# A nanobody against a nuclear transport factor 2 family protein

The target is a nuclear transport factor 2 family protein from Actinomycetes.

Target sequence: MVSPSGEAVTEATFAEVQRVLVAYARAIDTKDWDLFTGLFDPDCAMTTALGTVNGAQALSRHMAVLHAPLDSSTHQITNIHVVEQQGGVTAHSYLDALLVRADHPRGPFFRVVGFYDDELRRAEHGMVIVNRRFTAIWREGNPAVLGAPDG

Starting nanobody, numbered sequentially along the chain: QVQLQESGGGLVMTGGSLRLSCAVSGRTSIVRVMAWFRQAPGKEREFVSGMHWETDVTYSADSVKDRFTISRDKTKNTVYLQMNSLKPEDTAVYYCAARRYYTGFFDDDEDDFDYWGQGTQVTVSS

Folding the sequences together gives this model.
Amino acid sequence: MVSPSGEAVTEATFAEVQRVLVAYARAIDTKDWDLFTGLFDPDCAMTTALGTVNGAQALSRHMAVLHAPLDSSTHQITNIHVVEQQGGVTAHSYLDALLVRADHPRGPFFRVVGFYDDELRRAEHGMVIVNRRFTAIWREGNPAVLGAPDG
Amino acid sequence: QVQLQESGGGLVMTGGSLRLSCAVSGRTSIVRVMAWFRQAPGKEREFVSGMHWETDVTYSADSVKDRFTISRDKTKNTVYLQMNSLKPEDTAVYYCAARRYYTGFFDDDEDDFDYWGQGTQVTVSS
């Protein structure tokens, strides 16, 4: 879902959101789960079509397990659109994730594309994500890079 | 390599409850996702509920998420589906399925599941 663009957002607010989203990608791609956890409200929720993961610690553990078998990944977050209304901050962005396990016998990569819709708030140590919805659009490649070897 | 056996199906009245079990045996160390699917007569098989094996994160189809709960007994290699507030439209053959990898946000795609049980019939009468 794309937020309405009727309200002006300041350069400062846009930069605050961009910094969080860039740090999110860096945290995952360097497997820095302490950095990752700090980008979310402790009581955050992340929702997909399949359900919701509640809490920053639970989400971080889930993402760590998912990314553990990979040799490398890139998460590119682009087309960032930010809206601030009555003290609330929301963002819509595009995700293009490439997940790699170089020696996998069925092929070395898995790609996921979709959208993030985020609700954010300002906290004592910076902006944090309170609610995130991921809408998956397309996948390609070999999803088994995220799993055990064959056999 | 992985064998799955469902049990616990049967006939139940509308509003009733059932608990399905899926015994997992063989090379269980390769399992990453366990899920329940169902197929009503004349319809395509559809996802019901799933669980990520290492993190215990669960997820369910919207149509059942307030009524059905997937869980497991870590000591018995058994997965359960607790079905409450059953409706006639829940009548179907229920299948347990296992997959060797996570896909994150696409874990309801039956084409990614490598191992399937034989199915157990659930019939909900008025």
């Amino acid at each position: 879902m794309v937020s309405p663009s009727g309200e002006a957002v300041t350069e400062a607010t846009f930069a605050e959101v961009q910094r969080v989203l860039v740090a999110y990608a860096r945290a995952i791609d360097t497997k820095d789960w302490d950095l990752f956890t700090g980008l979310f409200d402790p009581d955050c929720a992340m929702t997909t079509a399949l359900g919701t993961v509640n809490g920053a610690q639970a989400l971080s553990r889930h993402m760590a397990v998912l990314h553990a078998p990979l040799d490398s990944s890139t998460h590119q977050i682009t087309n960032i659109h930010v809206v601030e209304q009555q003290g609330g901050v929301t963002a819509h962005s595009y995700l293009d994730a490439l997940l790699v396990r170089a020696d996998h016998p069925r092929g070395p990569f898995f790609r996921v594309v979709g959208f993030y819709d985020d609700e954010l708030r300002r906290a004592e140590h910076g902006m944090v994500i309170v609610n995130r919805r991921f809408t998956a659009i397309w996948r390609e490649g070999n999803p088994a890079v995220l799993g055990a070897p064959d056999g | 390599q992985v064998q799955l056996q469902e049990s616990g199906g049967g006939l139940v009245m509308t509003g009733g409850s059932l608990r399905l079990s899926c015994a997992v045996s063989g090379r269980t160390s390769i399992v990453r996702v366990m899920a329940w699917f169902r197929q009503a007569p004349g319809k395509e098989r559809e996802f019901v509920s799933g669980m990520h094996w290492e993190t215990d994160v669960t997820y369910s189809a919207d149509s059942v998420k307030d009524r059905f709960t997937i869980s497991r007994d870590k000591t018995k290699n058994t997965v359960y589906l607790q079905m409450n507030s059953l409706k006639p439209e829940d009548t179907a053959v229920y299948y347990c399925a296992a997959r060797r990898y996570y896909t994150g946000f696409f874990d309801d795609d039956e084409d990614d599941f490598d191992y399937w049980g034989q199915g157990t019939q659930v019939t909900v009468s008025s």

Every structure and every effect on binding described here is computed, and none has been measured.

## CDR3 and its neighbours in CDR2

The first candidate carries Tyr101Leu in the binder's CDR3, and predicted binding is reduced. Tyr101 rests against the target's Pro143 and Ala144, whereas the leucine version cannot be placed reliably on the target. A flat aromatic ring often stacks well on proline, and a shorter, branched side chain may be a poor substitute. The starting design remains the running best.

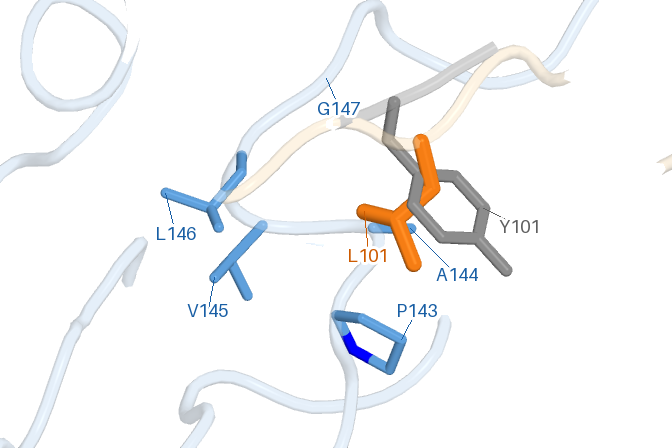
Tyr101Leu laid onto the earlier pose near target residues Pro143 to Gly147, with the old side chain gray, the new one orange and the target's residues blue. These views use one predicted model apiece and draw its polar contacts as dashes; the description keeps to bonds found in a majority of the models.

Asp107His, further along CDR3, ranks worse and is dropped. Asp107 only grazes the target's Leu50, and with histidine the complex has no dependable pose. So faint an original contact does not explain the result.

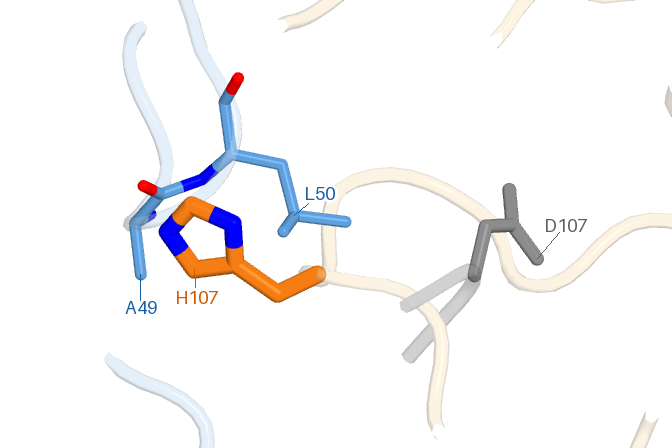
Asp107His laid onto the earlier pose, beside the target's Ala49 and Leu50.

The next candidate combines Gly104Pro and Phe105Trp, and predicted binding improves. Gly104 brushes the target's Leu66, while Pro104 lightly touches Thr48, Phe110 and Val112. Phe105 lies against the target's Met46, Thr48 and Phe134; the larger tryptophan keeps Phe134 and reaches Phe110, Val112, Ala136 and Arg139. In CDR2, the binder's Thr55 also gains contact with the target's Arg61.

Proline restricts a backbone that glycine leaves flexible, and tryptophan can cover more of this mostly hydrophobic surface. Either could help, so the credit belongs to the pair. Both enter the running best.

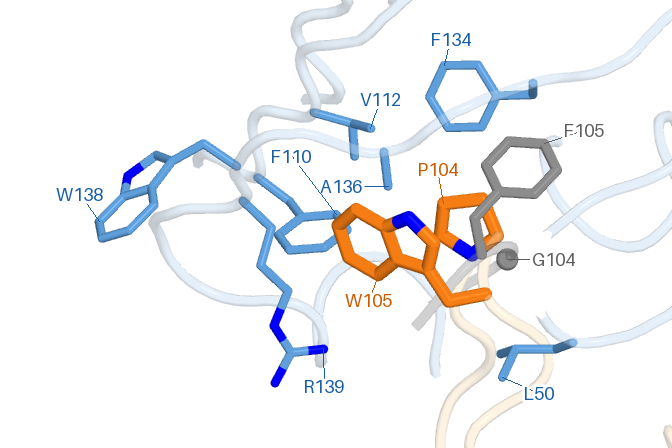
Gly104Pro and Phe105Trp with the target's Leu50, Phe110, Val112, Phe134, Ala136, Trp138 and Arg139.

With His52Ser in CDR2 and Asp108Tyr in CDR3, the design ranks worse. In the running best, His52 sits against the target's His62 and Asp108 against its Leu50. The candidate's pose is too uncertain to show what replaces these contacts, and the loss cannot be assigned to either change. Neither is kept.

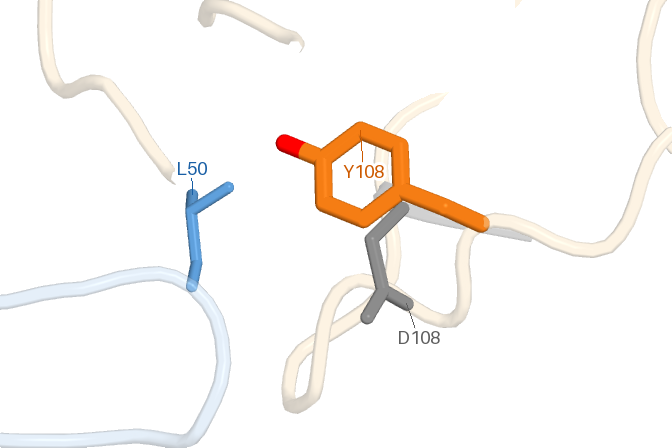
Asp108Tyr beside the target's Leu50.

Asp107Pro improves predicted binding and becomes part of the running best. Where the aspartate hardly meets the target's Leu50, proline settles against Ala49. The neighbours adjust too: the binder's Tyr102 leaves the target's Val65 for Leu50 and His62, and Pro104 gains a backbone hydrogen bond to Thr48. The binder gives up the contact of His52 with His62 and the backbone hydrogen bond from Arg100 to Ala148.

Since histidine does not help here, simply removing the negative charge is unlikely to be the explanation. Proline's compact, rigid ring may shape the loop to follow the target around Thr48 to Leu50.

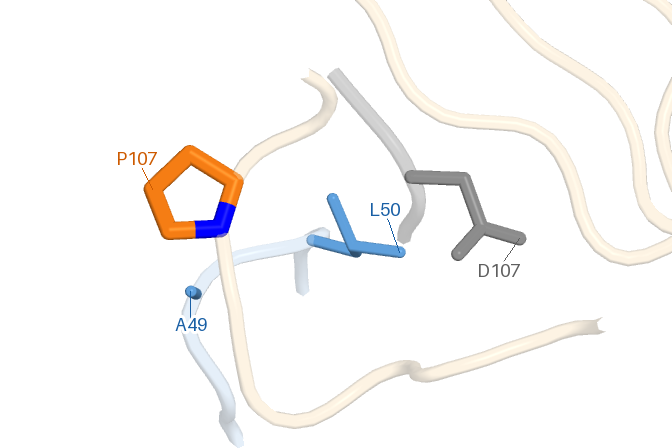
Asp107Pro near the target's Ala49 and Leu50, with the old binder laid onto the new pose.

Phe106Pro ranks far worse and is set aside. The binder's Phe106 lies across the target's Val112, Ala136, Trp138 and Arg139, and its replacement leaves no trustworthy pose. A large ring can cover both nonpolar residues and the hydrocarbon stem of an arginine. Proline probably lacks that reach, and it constrains the backbone as well.

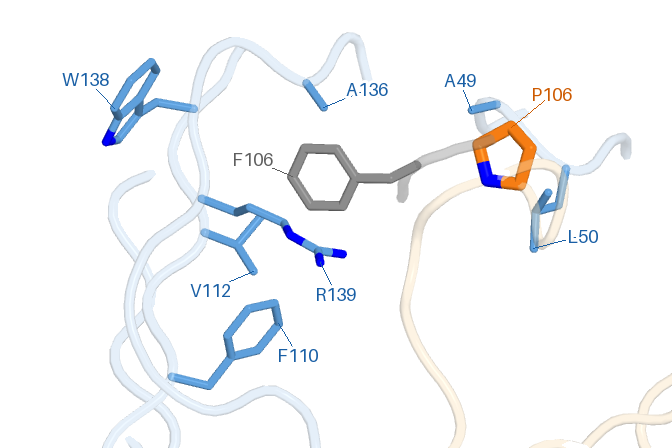
Phe106Pro laid onto the earlier pose, with the target's Ala49, Leu50, Phe110, Val112, Ala136, Trp138 and Arg139.

Tyr101His and Pro104Asp together greatly reduce predicted binding. In the running best, Tyr101 covers the target's Pro143 and Ala144, while Pro104 touches Leu66 and hydrogen-bonds through its backbone to Thr48 and Leu50. The candidate cannot be positioned with confidence. Histidine offers a smaller, more polar ring, and aspartate would bring charge into hydrophobic surroundings, so either may be responsible. Both are discarded.

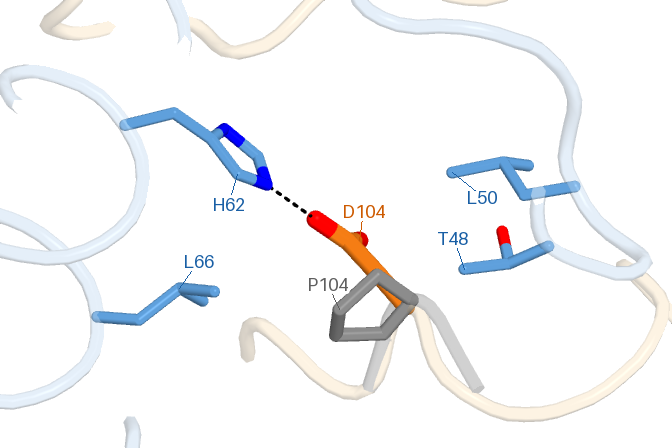
Pro104Asp among the target's Thr48, Leu50, His62 and Leu66.

## Around the target's Thr48 to Leu50

Asp108Tyr, now made alone, ranks better and is carried forward. In this running best Asp108 scarcely reaches the target's Leu50, but tyrosine packs against it. An aromatic ring is a more natural partner for leucine than a carboxylate is, which plausibly accounts for the gain.

The same change appeared earlier in a candidate that ranked worse. That one also carried His52Ser and lacked Pro107, so either difference could matter. A result for a pair does not settle the value of each member.

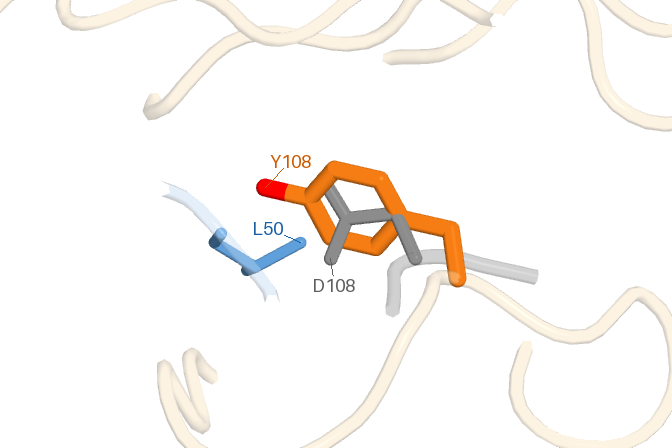
Asp108Tyr next to the target's Leu50.

Predicted binding is reduced by Pro104Arg. By this stage the backbone of Pro104 hydrogen-bonds to the target's Thr48, Ala49 and Leu50, and its ring touches Leu66. Arginine instead forms hydrogen bonds with His67 and His75 and lies along Leu99 and Val112, and the whole pose shifts.

The binder's His52, Thr55 and Val57 gain contacts with the target's His62, but Thr103 loses the target's Phe110, and Trp105 loses Leu66 and Leu146. The new interactions apparently do not repay the disturbance to CDR3. Pro104 stays.

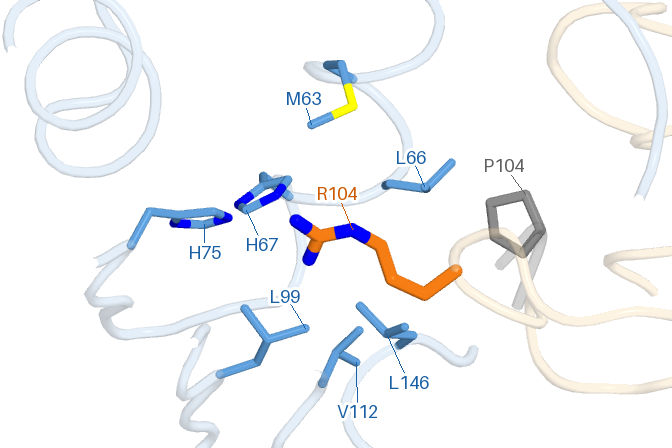
Pro104Arg with the target's Met63, Leu66, His67, His75, Leu99, Val112 and Leu146.

In CDR2, Tyr59Asn improves predicted binding, and the running best takes it on. Both tyrosine and asparagine lie against the target's Leu50, so the contacts offer no clear reason. The result does suggest that this position has no need of a large ring.

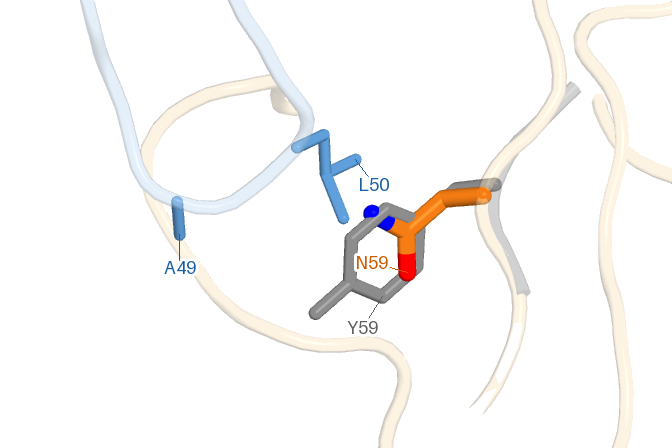
Tyr59Asn beside the target's Ala49 and Leu50.

## CDR3 from the charged edge to the hydrophobic centre

The candidate with Arg100Glu and Thr103Ile ranks better. The binder's Arg100 touches the target's Gly151 and hydrogen-bonds to its backbone, but sits close to the like charge of the target's Arg106. Glutamate gives up Gly151 and forms a salt bridge with Arg106, although it now has a like-charged neighbour in Asp150. Isoleucine keeps the contact that Thr103 makes with the target's Phe110 and adds Pro143.

Turning repulsion into attraction is chemically sensible, as is placing a nonpolar side chain between nonpolar partners. Their separate contributions are unknown, and both are carried forward.

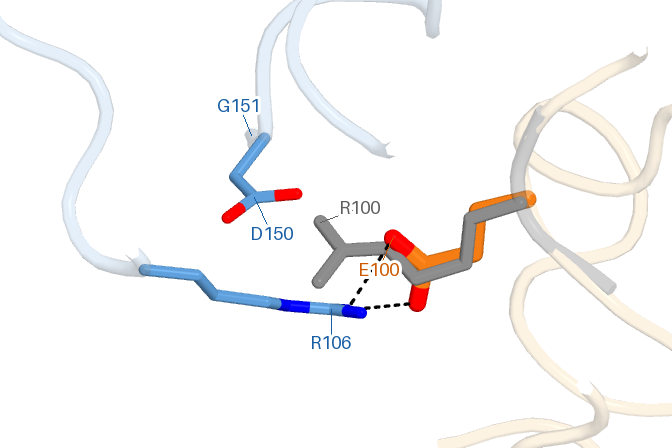
Arg100Glu with the target's Arg106, Asp150 and Gly151.

Phe106Ala sharply reduces predicted binding and is not kept. The ring's packing against the target's Val112, Ala136, Trp138 and Arg139 gives way to faint touches on Ala49, Leu50 and Arg139. The binder's Pro104 also loses its backbone hydrogen bonds to Ala49 and Leu50, and Tyr102 leaves Leu50. CDR2 picks up contacts, Thr55 with the target's His62, Val57 with Val53 and Asn59 with the backbone of Ala49, but these do not compensate.

Alanine and proline both fare badly here, which points to the missing ring as the common cause. Phe106 seems to hold the surrounding loop in place as well as covering its own patch.

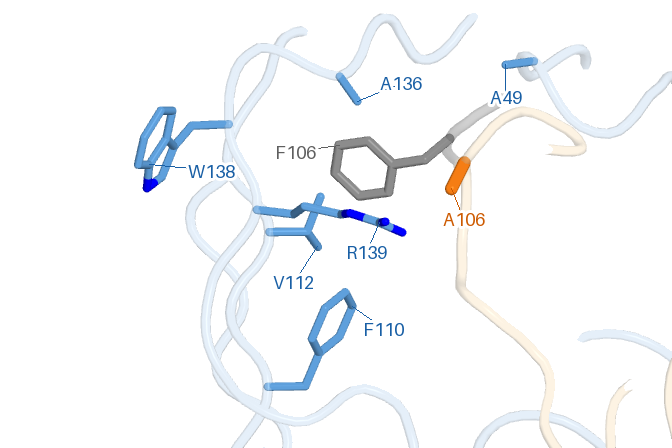
Phe106Ala with the target's Ala49, Phe110, Val112, Ala136, Trp138 and Arg139.

With Pro104Leu the design ranks far worse, so proline is retained. Leucine keeps the backbone hydrogen bond to the target's Thr48 but loses those to Ala49 and Leu50, along with the contact with Leu66. Next door, the binder's Trp105 comes away from Thr48 and Phe106 from Trp138. Hydrophobicity is evidently not enough. Taken with the arginine result, this suggests that the position depends on proline's small size and constrained backbone.

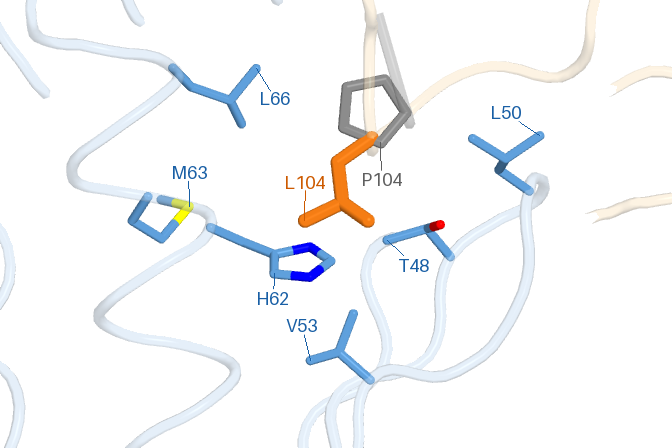
Pro104Leu among the target's Thr48, Leu50, Val53, His62, Met63 and Leu66.

Predicted binding falls steeply when Tyr101Glu is paired with Pro104Gly, and neither is adopted. The changes remove the ring that rests on the target's Pro143 and Ala144 and the proline whose backbone follows Thr48 to Leu50. No reliable pose emerges. Glutamate is a poor chemical match for that nonpolar patch, and glycine may loosen the loop, but the effects cannot be separated.

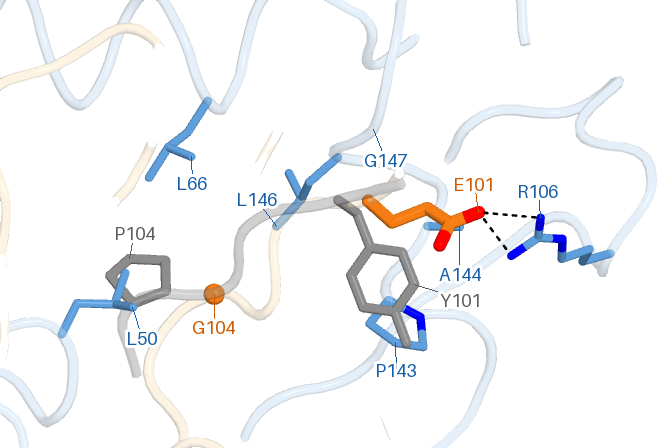
Tyr101Glu and Pro104Gly with the target's Leu50, Leu66, Arg106, Pro143, Ala144, Leu146 and Gly147.

Trp105Asn ranks far worse and is dropped. Tryptophan by now contacts the target's Thr48, Leu66, Leu99, Phe110, Val112, Phe134 and Leu146, of which asparagine keeps only Thr48 and Phe134. Once again the binder's Tyr102 loses Leu50, and Pro104 loses its backbone hydrogen bonds to Ala49 and Leu50. A small polar side chain probably leaves this hydrophobic site underfilled and the adjoining backbone less well supported.

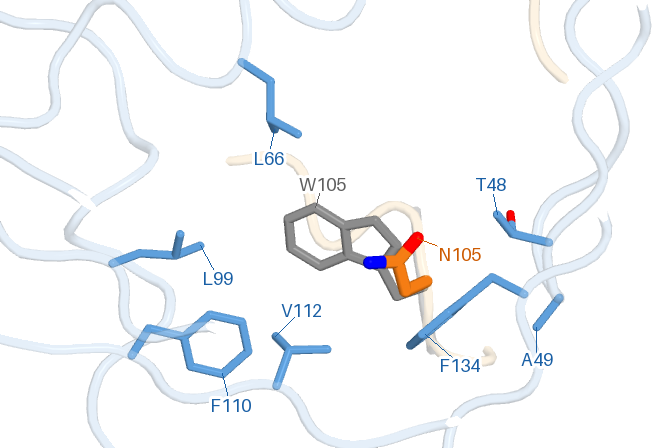
Trp105Asn with the target's Thr48, Ala49, Leu66, Leu99, Phe110, Val112 and Phe134.

## The whole interface

The best design overall carries Tyr59Asn, Arg100Glu, Thr103Ile, Gly104Pro, Phe105Trp, Asp107Pro and Asp108Tyr. It ranks far better than the starting nanobody, and its interface is predicted with confidence.

Final sequence: QVQLQESGGGLVMTGGSLRLSCAVSGRTSIVRVMAWFRQAPGKEREFVSGMHWETDVTNSADSVKDRFTISRDKTKNTVYLQMNSLKPEDTAVYYCAAREYYIPWFPYDEDDFDYWGQGTQVTVSS

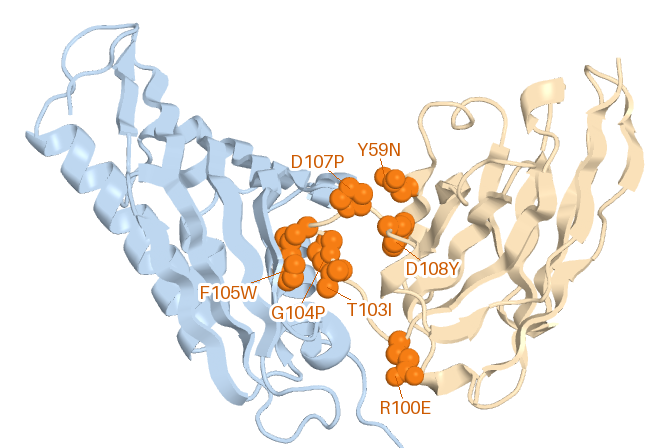
The final complex, with the target pale blue, the binder pale orange and the side chains that differ from the start as orange spheres.

The predictions favor an interface carried mainly by CDR3, with large aromatic side chains at its centre. Trp105 fills the site lined by the target's Leu66, Leu99, Phe110, Val112, Phe134 and Leu146, and Phe106 covers Val112, Ala136, Trp138 and Arg139. Tyrosine is preferred at binder position 101, against the target's Pro143 and Ala144, although only the leucine replacement is tested alone.

Along the target's Thr48 to Leu50, the predictions favor proline at binder positions 104 and 107, where it probably shapes the backbone for hydrogen bonding. The target's Leu50 suits a tyrosine at position 108, while the smaller asparagine is preferred at 59. Glu100 facing the target's Arg106 and Ile103 against Phe110 and Pro143 are favored as a pair. The binder's Asp112 and Asp114 also form salt bridges with the target's Arg139 and Arg106 respectively, though neither is varied.

The changes to avoid, by these predictions, are small side chains at binder positions 105 and 106, long or bulky ones at 104, histidine at 107, and loss of the tyrosine at 101.